Interviewer: How does a nanobody grip thioredoxin at a site that mixes exposed hydrophobic side chains with polar groups and loop backbone?

Designer: It has to cover the greasy surface without burying polar atoms that lack a partner. All structures and outcomes discussed here come from computation, and none has been measured.

Interviewer: The target sequence is: MLLKTQSMPIEIVKIHSAEEFKQLKSDYSEKILIIDFWAVWCSPCMMFAPVFEKLQKELYKEFIFVKVNVDEVGAIAQEYRITGIPTTLFIKNDKVIHKVVGAVNEDHLRRVLEKLRSFT

The starting nanobody is: QVQLQESGGGLVQAGGSLRLSCAGSGRTDSIVVMAWFRQAPGKEREFVSSIFLKTGITVYRDSVKGRFTIARDNAANAVYLQMNSLKPEDTAVYYCAAAENMVGLKYWGQGTQVTVSS

In silico complex, binder last:
Amino acid sequence: MLLKTQSMPIEIVKIHSAEEFKQLKSDYSEKILIIDFWAVWCSPCMMFAPVFEKLQKELYKEFIFVKVNVDEVGAIAQEYRITGIPTTLFIKNDKVIHKVVGAVNEDHLRRVLEKLRSFT
Amino acid sequence: QVQLQESGGGLVQAGGSLRLSCAGSGRTDSIVVMAWFRQAPGKEREFVSSIFLKTGITVYRDSVKGRFTIARDNAANAVYLQMNSLKPEDTAVYYCAAAENMVGLKYWGQGTQVTVSS
Repeated sequence: MLLKTQSMPIEIVKIHSAEEFKQLKSDYSEKILIIDFWAVWCSPCMMFAPVFEKLQKELYKEFIFVKVNVDEVGAIAQEYRITGIPTTLFIKNDKVIHKVVGAVNEDHLRRVLEKLRSFT
Repeated sequence: QVQLQESGGGLVQAGGSLRLSCAGSGRTDSIVVMAWFRQAPGKEREFVSSIFLKTGITVYRDSVKGRFTIARDNAANAVYLQMNSLKPEDTAVYYCAAAENMVGLKYWGQGTQVTVSS
């Protein structure tokens, strides 16, 4: 049996449609997708963005970092019952394995990722 | 249900000032954020400014920082956008929008035209 090899995205994946998101989940089903739900009017989202970007630059070989603008693709936020932004969802095998609500600092997000690594 | 009505648009010379207002009616007590967007012909709609009604915290598009000011009316169901040092590139239809929760924009006004002549 030949194993499929997938190249990891080097940059944050910006989702512009529900179809793109479905394809991304299918392409990387065995990887942890880290999804930032945000909007341009959201001040705490702006404070969180540098934390998300820094971790993506360090960890892109291990995790898929994704951004979903809730005003552009509201159907995704509704599907996952997002009740406030920013929210970070962690998805593997098309299942939500963790959820963080609010703008958290770098240390907090690192601790979450360490925990999720140990579950694999 | 919430209705939003923009007013205050018009024609102004470059370097001039204009004040837009957005009045909300209906069930406005659930609104947590009000925002301004604009759309020029042939371009995508773009964010201009927002204000969190409870805290007064504001966000601005970089190109308008220092020139535009968003502020709430004391009634808390209306906002205005003070636009100073206007440039021809500020010409657009300006839209007011509102969010009920920290989930997304839900209500939109009909828009008001702002035209800045050189």

Numbering is sequential along each chain, with no antibody scheme. Where do they meet?

Designer: Mainly at target W41, which binder V33, F47, S50, A99, M102 and L105 surround. Binder S50 hydrogen-bonds to its backbone, and binder M102 makes a backbone-to-backbone hydrogen bond with target I85.

Interviewer: Take the binder replacements I57->G + V103->I. I57 in CDR2 grazes target S43, and V103 in CDR3 rests on target T83.

Designer: The pair is predicted to boost binding and becomes the current lead. Both positions keep those contacts. Binder V59 gains target M46, while F37 leaves target V40 and L105 leaves target D71. Isoleucine offers more hydrophobic surface and glycine more flexibility, but neither can be credited alone.

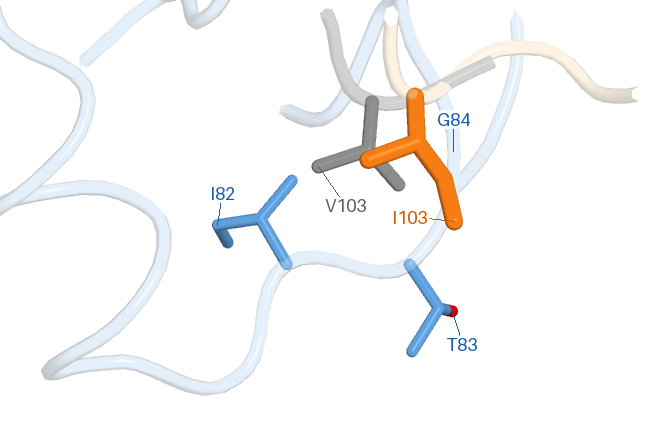
V103->I is shown by target I82, T83 and G84, with the old side chain gray, the new one orange and target residues blue. In every panel, a dashed line is a polar contact in that particular model; the description keeps to bonds found in a majority of the models.

Interviewer: What about D29->S, at a CDR1 position with no lasting target contact?

Designer: Predicted binding is essentially unchanged, so D29 stays. Serine makes no contact either, and the charge here probably matters little.

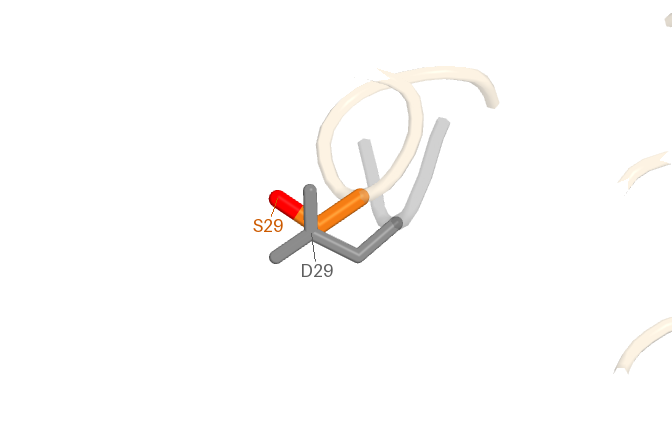
D29->S is shown with no target residue near enough to draw.

Interviewer: V59 in CDR2 lies against target S43 and M46. What does V59->W do?

Designer: It is predicted to diminish binding. Tryptophan keeps both contacts, reaches target W41 and hydrogen-bonds to the backbone of target V40. Those gains don't explain the loss, so V59 stays despite touching less.

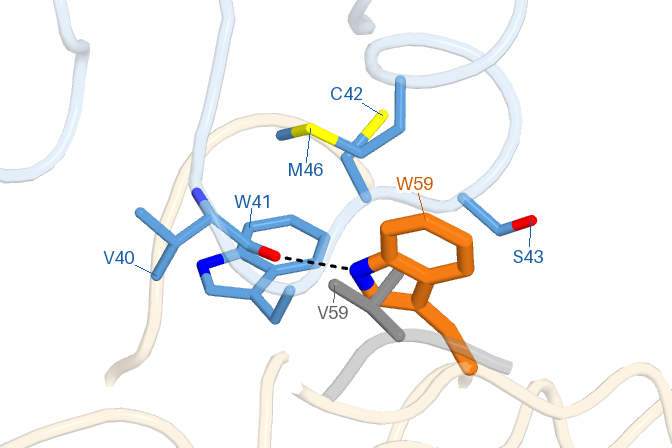
V59->W appears with target V40, W41, C42, S43 and M46.

Interviewer: And V59->P, at the same spot?

Designer: The prediction is again diminished binding. Proline keeps target S43 but loses M46, and its ring may suit the binder's strand poorly.

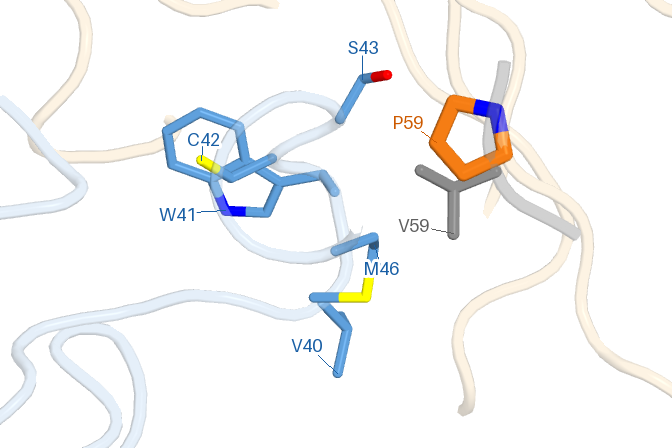
V59->P appears with target V40, W41, C42, S43 and M46.

Interviewer: Consider G57->K + N101->Y. G57 skims target S43, and N101 in CDR3 skims target W41.

Designer: Together they are predicted to diminish binding sharply. Lysine settles against target S43, tyrosine finds no stable partner, and binder V59 loses target M46. The added bulk may shift the loops, though either replacement could be responsible.

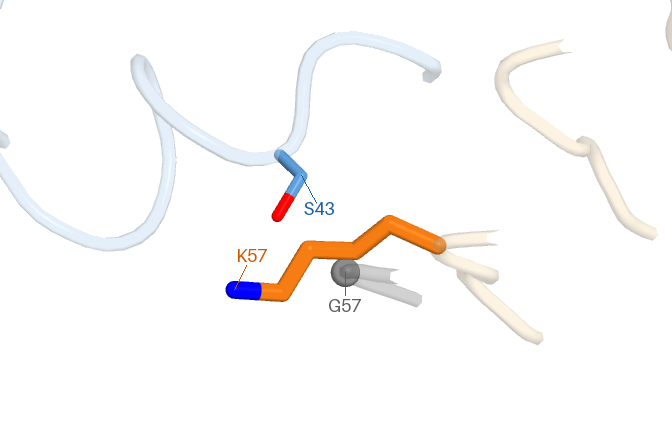
G57->K is shown beside target S43.

Interviewer: V33 in CDR1 and L105 in CDR3 both press on target W41. How does V33->W + L105->D fare?

Designer: Expect greatly diminished binding. W33 still touches the target tryptophan, but D105 does not, and binder M102 loses its bond to target I85. Aspartate is a poor substitute for a hydrophobic contact, although crowding at 33 could also contribute.

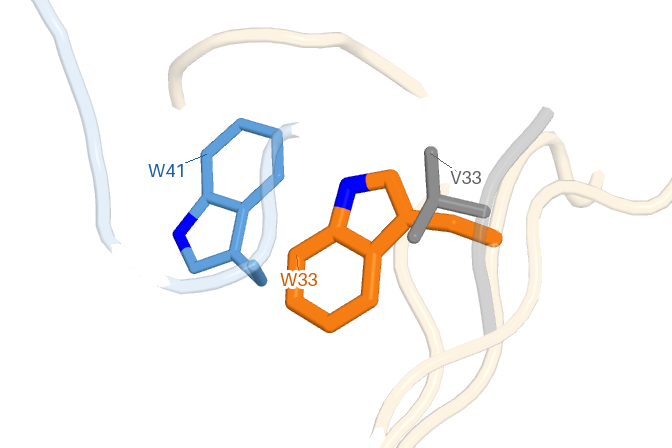
V33->W is shown beside target W41.

Interviewer: What about V59->Y, where valine meets target S43 and M46?

Designer: Tyrosine is predicted to diminish binding. It retains both contacts, and binder F37 and L105 regain target V40 and D71, so the contacts offer no clear cause.

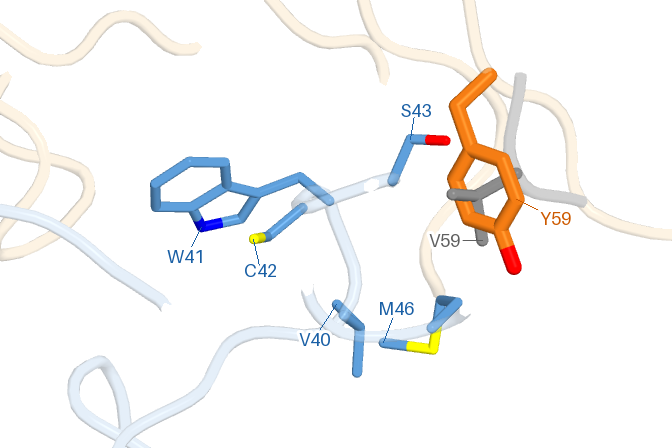
V59->Y appears with target V40, W41, C42, S43 and M46.

Interviewer: F52 in CDR2 initially touches target C42 and S43, but has no stable contact in the current lead. What comes of F52->D?

Designer: A predicted boost in binding, which makes this the current lead. Aspartate has no stable contact either, and binder M102 loses target G84, so the interface doesn't explain it. Perhaps a small polar group suits a position where the aromatic ring lies unused.

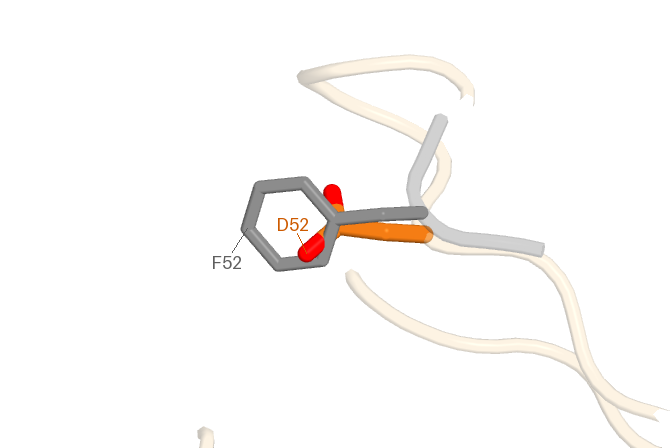
F52->D is shown with no target residue within drawing range.

Interviewer: Does L105->I matter, given that leucine leans on target W41?

Designer: Even this isomer is predicted to diminish binding. It still touches that tryptophan, but branching nearer the backbone may give a poorer fit.

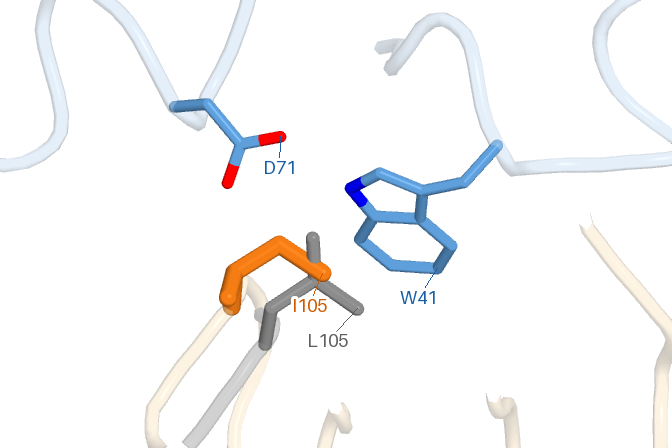
L105->I appears with target W41 and D71.

Interviewer: Now M102->E + I103->R. In the current lead, M102 contacts target W41, C42 and P44 and bonds to I85, while I103 sits on target V70 and I82.

Designer: Binding is predicted to diminish drastically. The nanobody adopts another pose, with glutamate only brushing target W41 and S43, and arginine brushing W41. Burying charges on this hydrophobic patch is probably too costly, though their separate effects are unknown.

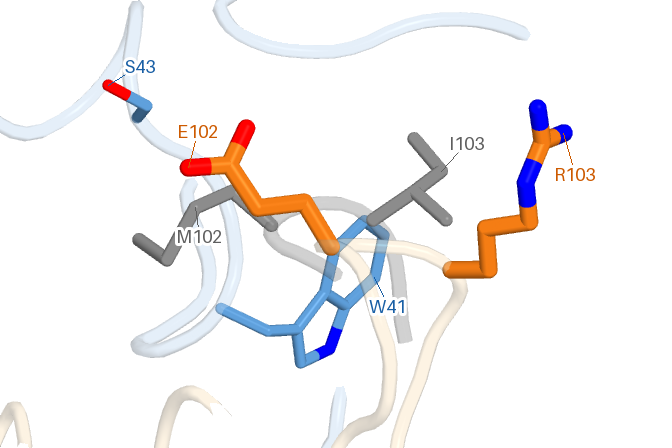
M102->E + I103->R is shown with target W41 and S43, the old binder overlaid on the new pose.

Interviewer: And V33->L + I103->W, with V33 on target W41 and I103 on target V70 and I82?

Designer: This variant is predicted to diminish binding severely. L33 keeps its contact, W103 trades target V70 for T83, and binder M102 loses target W41 and C42. One or both larger side chains may displace the methionine.

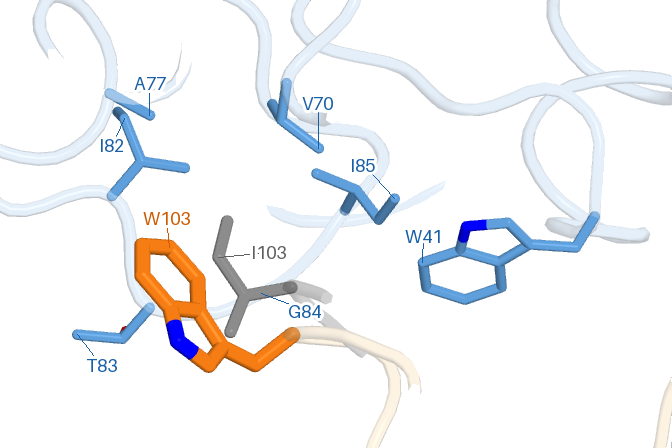
I103->W appears with target W41, V70, A77 and I82 through I85.

Interviewer: What does V59->Y do with D52 present and valine still on target S43 and M46?

Designer: Here the predicted binding is greatly diminished. Tyrosine holds both contacts, but binder M102 loses target C42 and P44 while gaining G84. The ring may nudge the whole binder, unsettling CDR3.

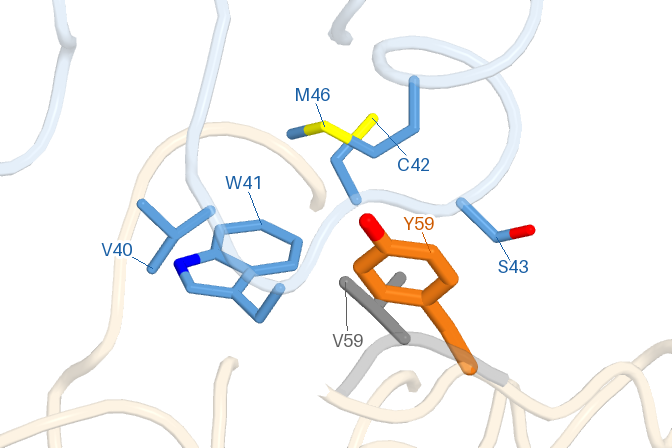
V59->Y is drawn with target V40, W41, C42, S43 and M46.

Interviewer: G104 in CDR3 lightly touches target W41 and D71. What about G104->R?

Designer: Arginine is predicted to boost binding and joins the current lead. It only grazes target W41, with no salt bridge to D71, so the contacts leave the gain unexplained. Replacing glycine might steady the loop.

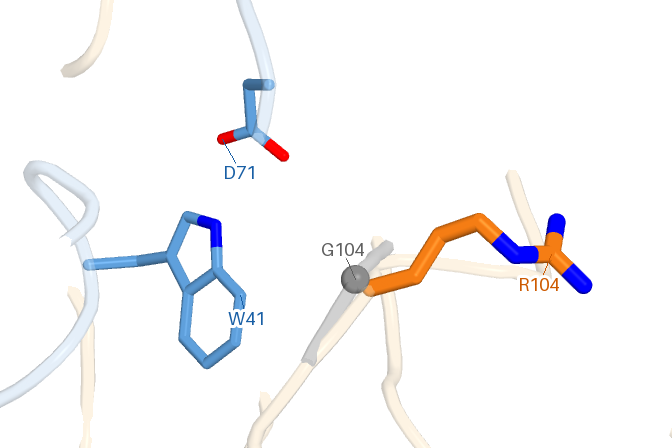
G104->R appears with target W41 and D71.

Interviewer: Take R104->K + L105->R, where R104 grazes target W41 and L105 rests on it.

Designer: Much diminished binding is the prediction. Neither new residue holds the target, and binder M102 loses target P44 and its bond to I85. Losing leucine is a plausible cause, but the lysine's share is unknown.

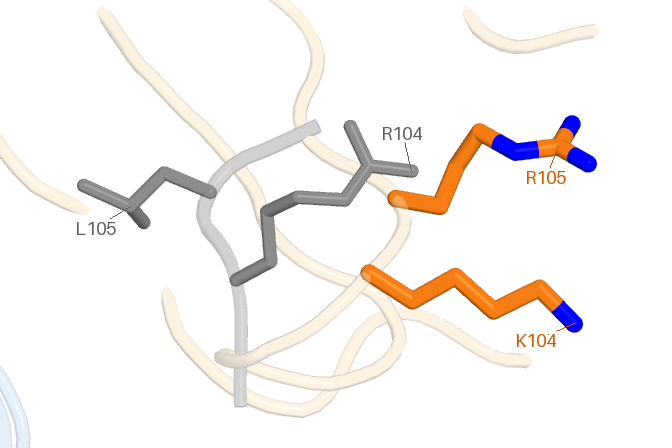
R104->K + L105->R is shown with the old binder overlaid on the new pose and no target residue near enough to draw.

Interviewer: T58 in CDR2 just brushes target S43. And T58->V?

Designer: It leaves predicted binding about level, so T58 stays. The similarly shaped valine brushes the same residue, suggesting the hydroxyl contributes little.

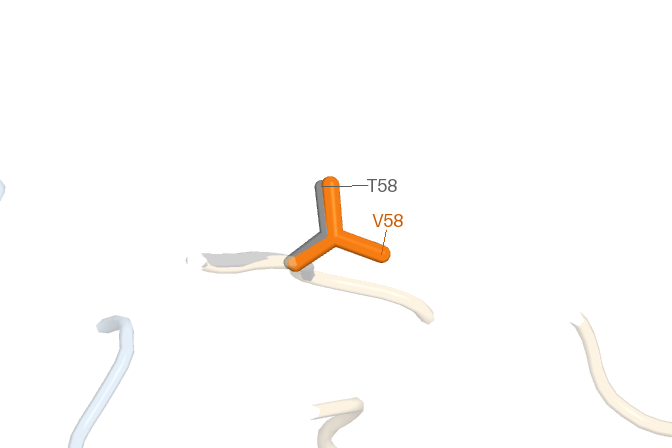
T58->V is shown with no target residue close enough to include.

Interviewer: S50 in CDR2 sits against target W41 and bonds to its backbone. What happens with S50->F?

Designer: It is predicted to diminish binding steeply, and no reliable pose emerges. Phenylalanine lacks the hydroxyl and probably takes up room that the target tryptophan needs.

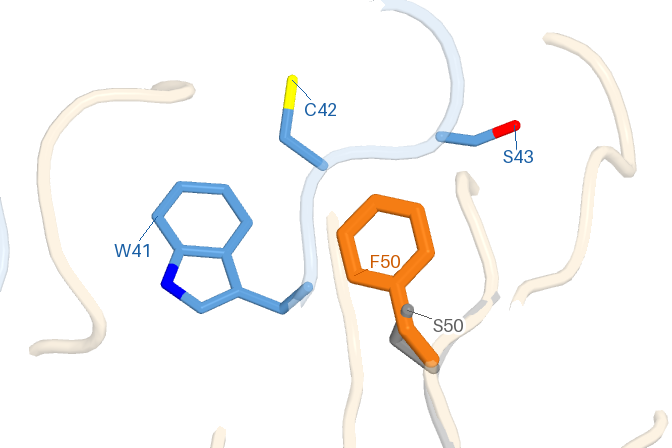
S50->F is overlaid on the earlier design's pose, with target W41, C42 and S43.

Interviewer: How about V59->W in the current lead, where valine still meets target S43 and M46?

Designer: This time it is predicted to diminish binding greatly. Both contacts remain, without the earlier bond to target V40. Given the tyrosine and proline variants, this position seems to prefer valine's compact, branched shape.

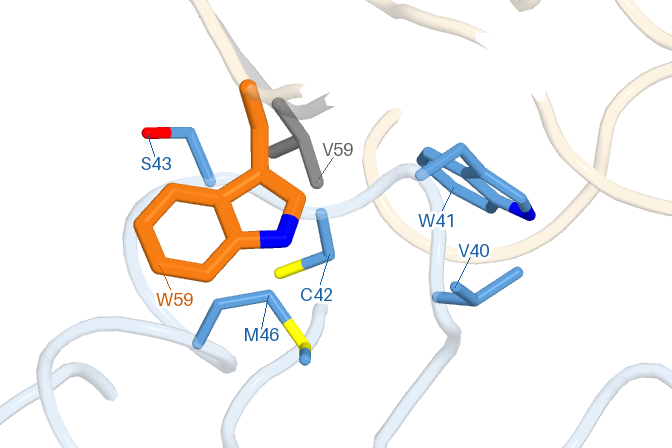
V59->W is drawn with target V40, W41, C42, S43 and M46.

Interviewer: And I103->L, with isoleucine on target V70 and I82?

Designer: Predicted binding holds roughly steady, and I103 stays. Leucine touches target I82 and T83, so this patch appears to accept either shape.

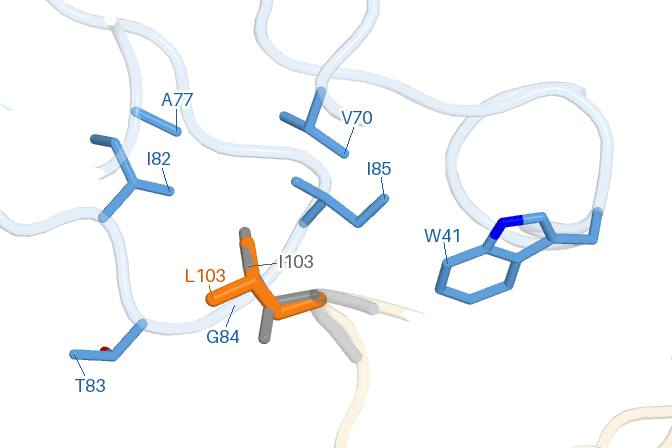
I103->L appears with target W41, V70, A77 and I82 through I85.

Interviewer: What of L105->H, replacing the leucine against target W41?

Designer: Histidine is predicted to diminish binding heavily. It makes no lasting contact, binder A35, F37 and A97 now meet target W41, and binder M102 loses target P44 and the I85 bond. Leucine likely helps seat the tryptophan and CDR3 together.

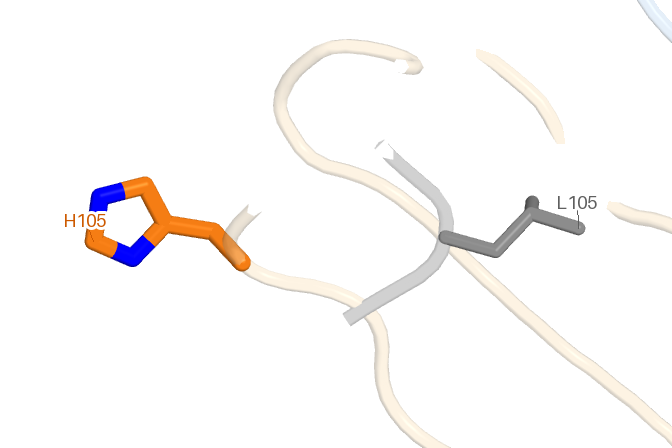
L105->H is shown with the old binder overlaid on the new pose and no target residue near enough to draw.

Interviewer: Which design comes out best overall?

Designer: The one carrying F52->D + I57->G + V103->I + G104->R. It is predicted to boost binding greatly over the start, with a confidently modelled interface.

Its sequence is: QVQLQESGGGLVQAGGSLRLSCAGSGRTDSIVVMAWFRQAPGKEREFVSSIDLKTGGTVYRDSVKGRFTIARDNAANAVYLQMNSLKPEDTAVYYCAAAENMIRLKYWGQGTQVTVSS

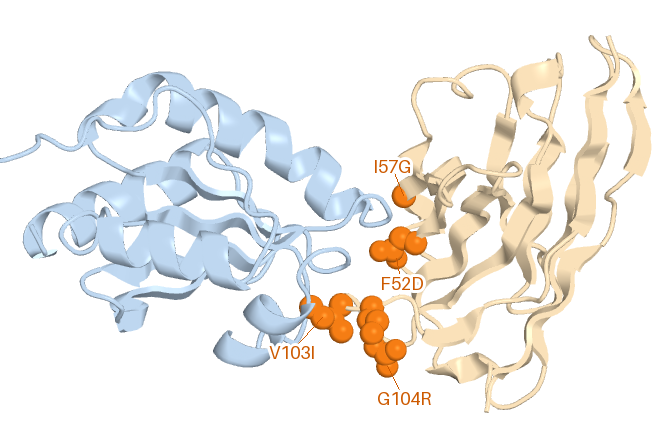
The final complex has the target in pale blue, the binder in pale orange and side chains that differ from the start as orange spheres.

Interviewer: So what does this target want from a binder?

Designer: The predictions favor a close hydrophobic fit around target W41, made by binder V33, F47, M102 and specifically leucine at 105, with small S50 bonding to the target backbone. Binder M102 also covers target C42 and P44 and bonds to I85. Beside it, position 103 suits isoleucine or leucine against target I82, while 59 suits valine against target S43 and M46.

Charge is favored at binder 52 and 104, which have little direct contact. The predictions argue against bulk at 50, rings at 59, polar side chains at 105 and charging 102 and 103 together. Extra contacts alone are no reason to keep a replacement.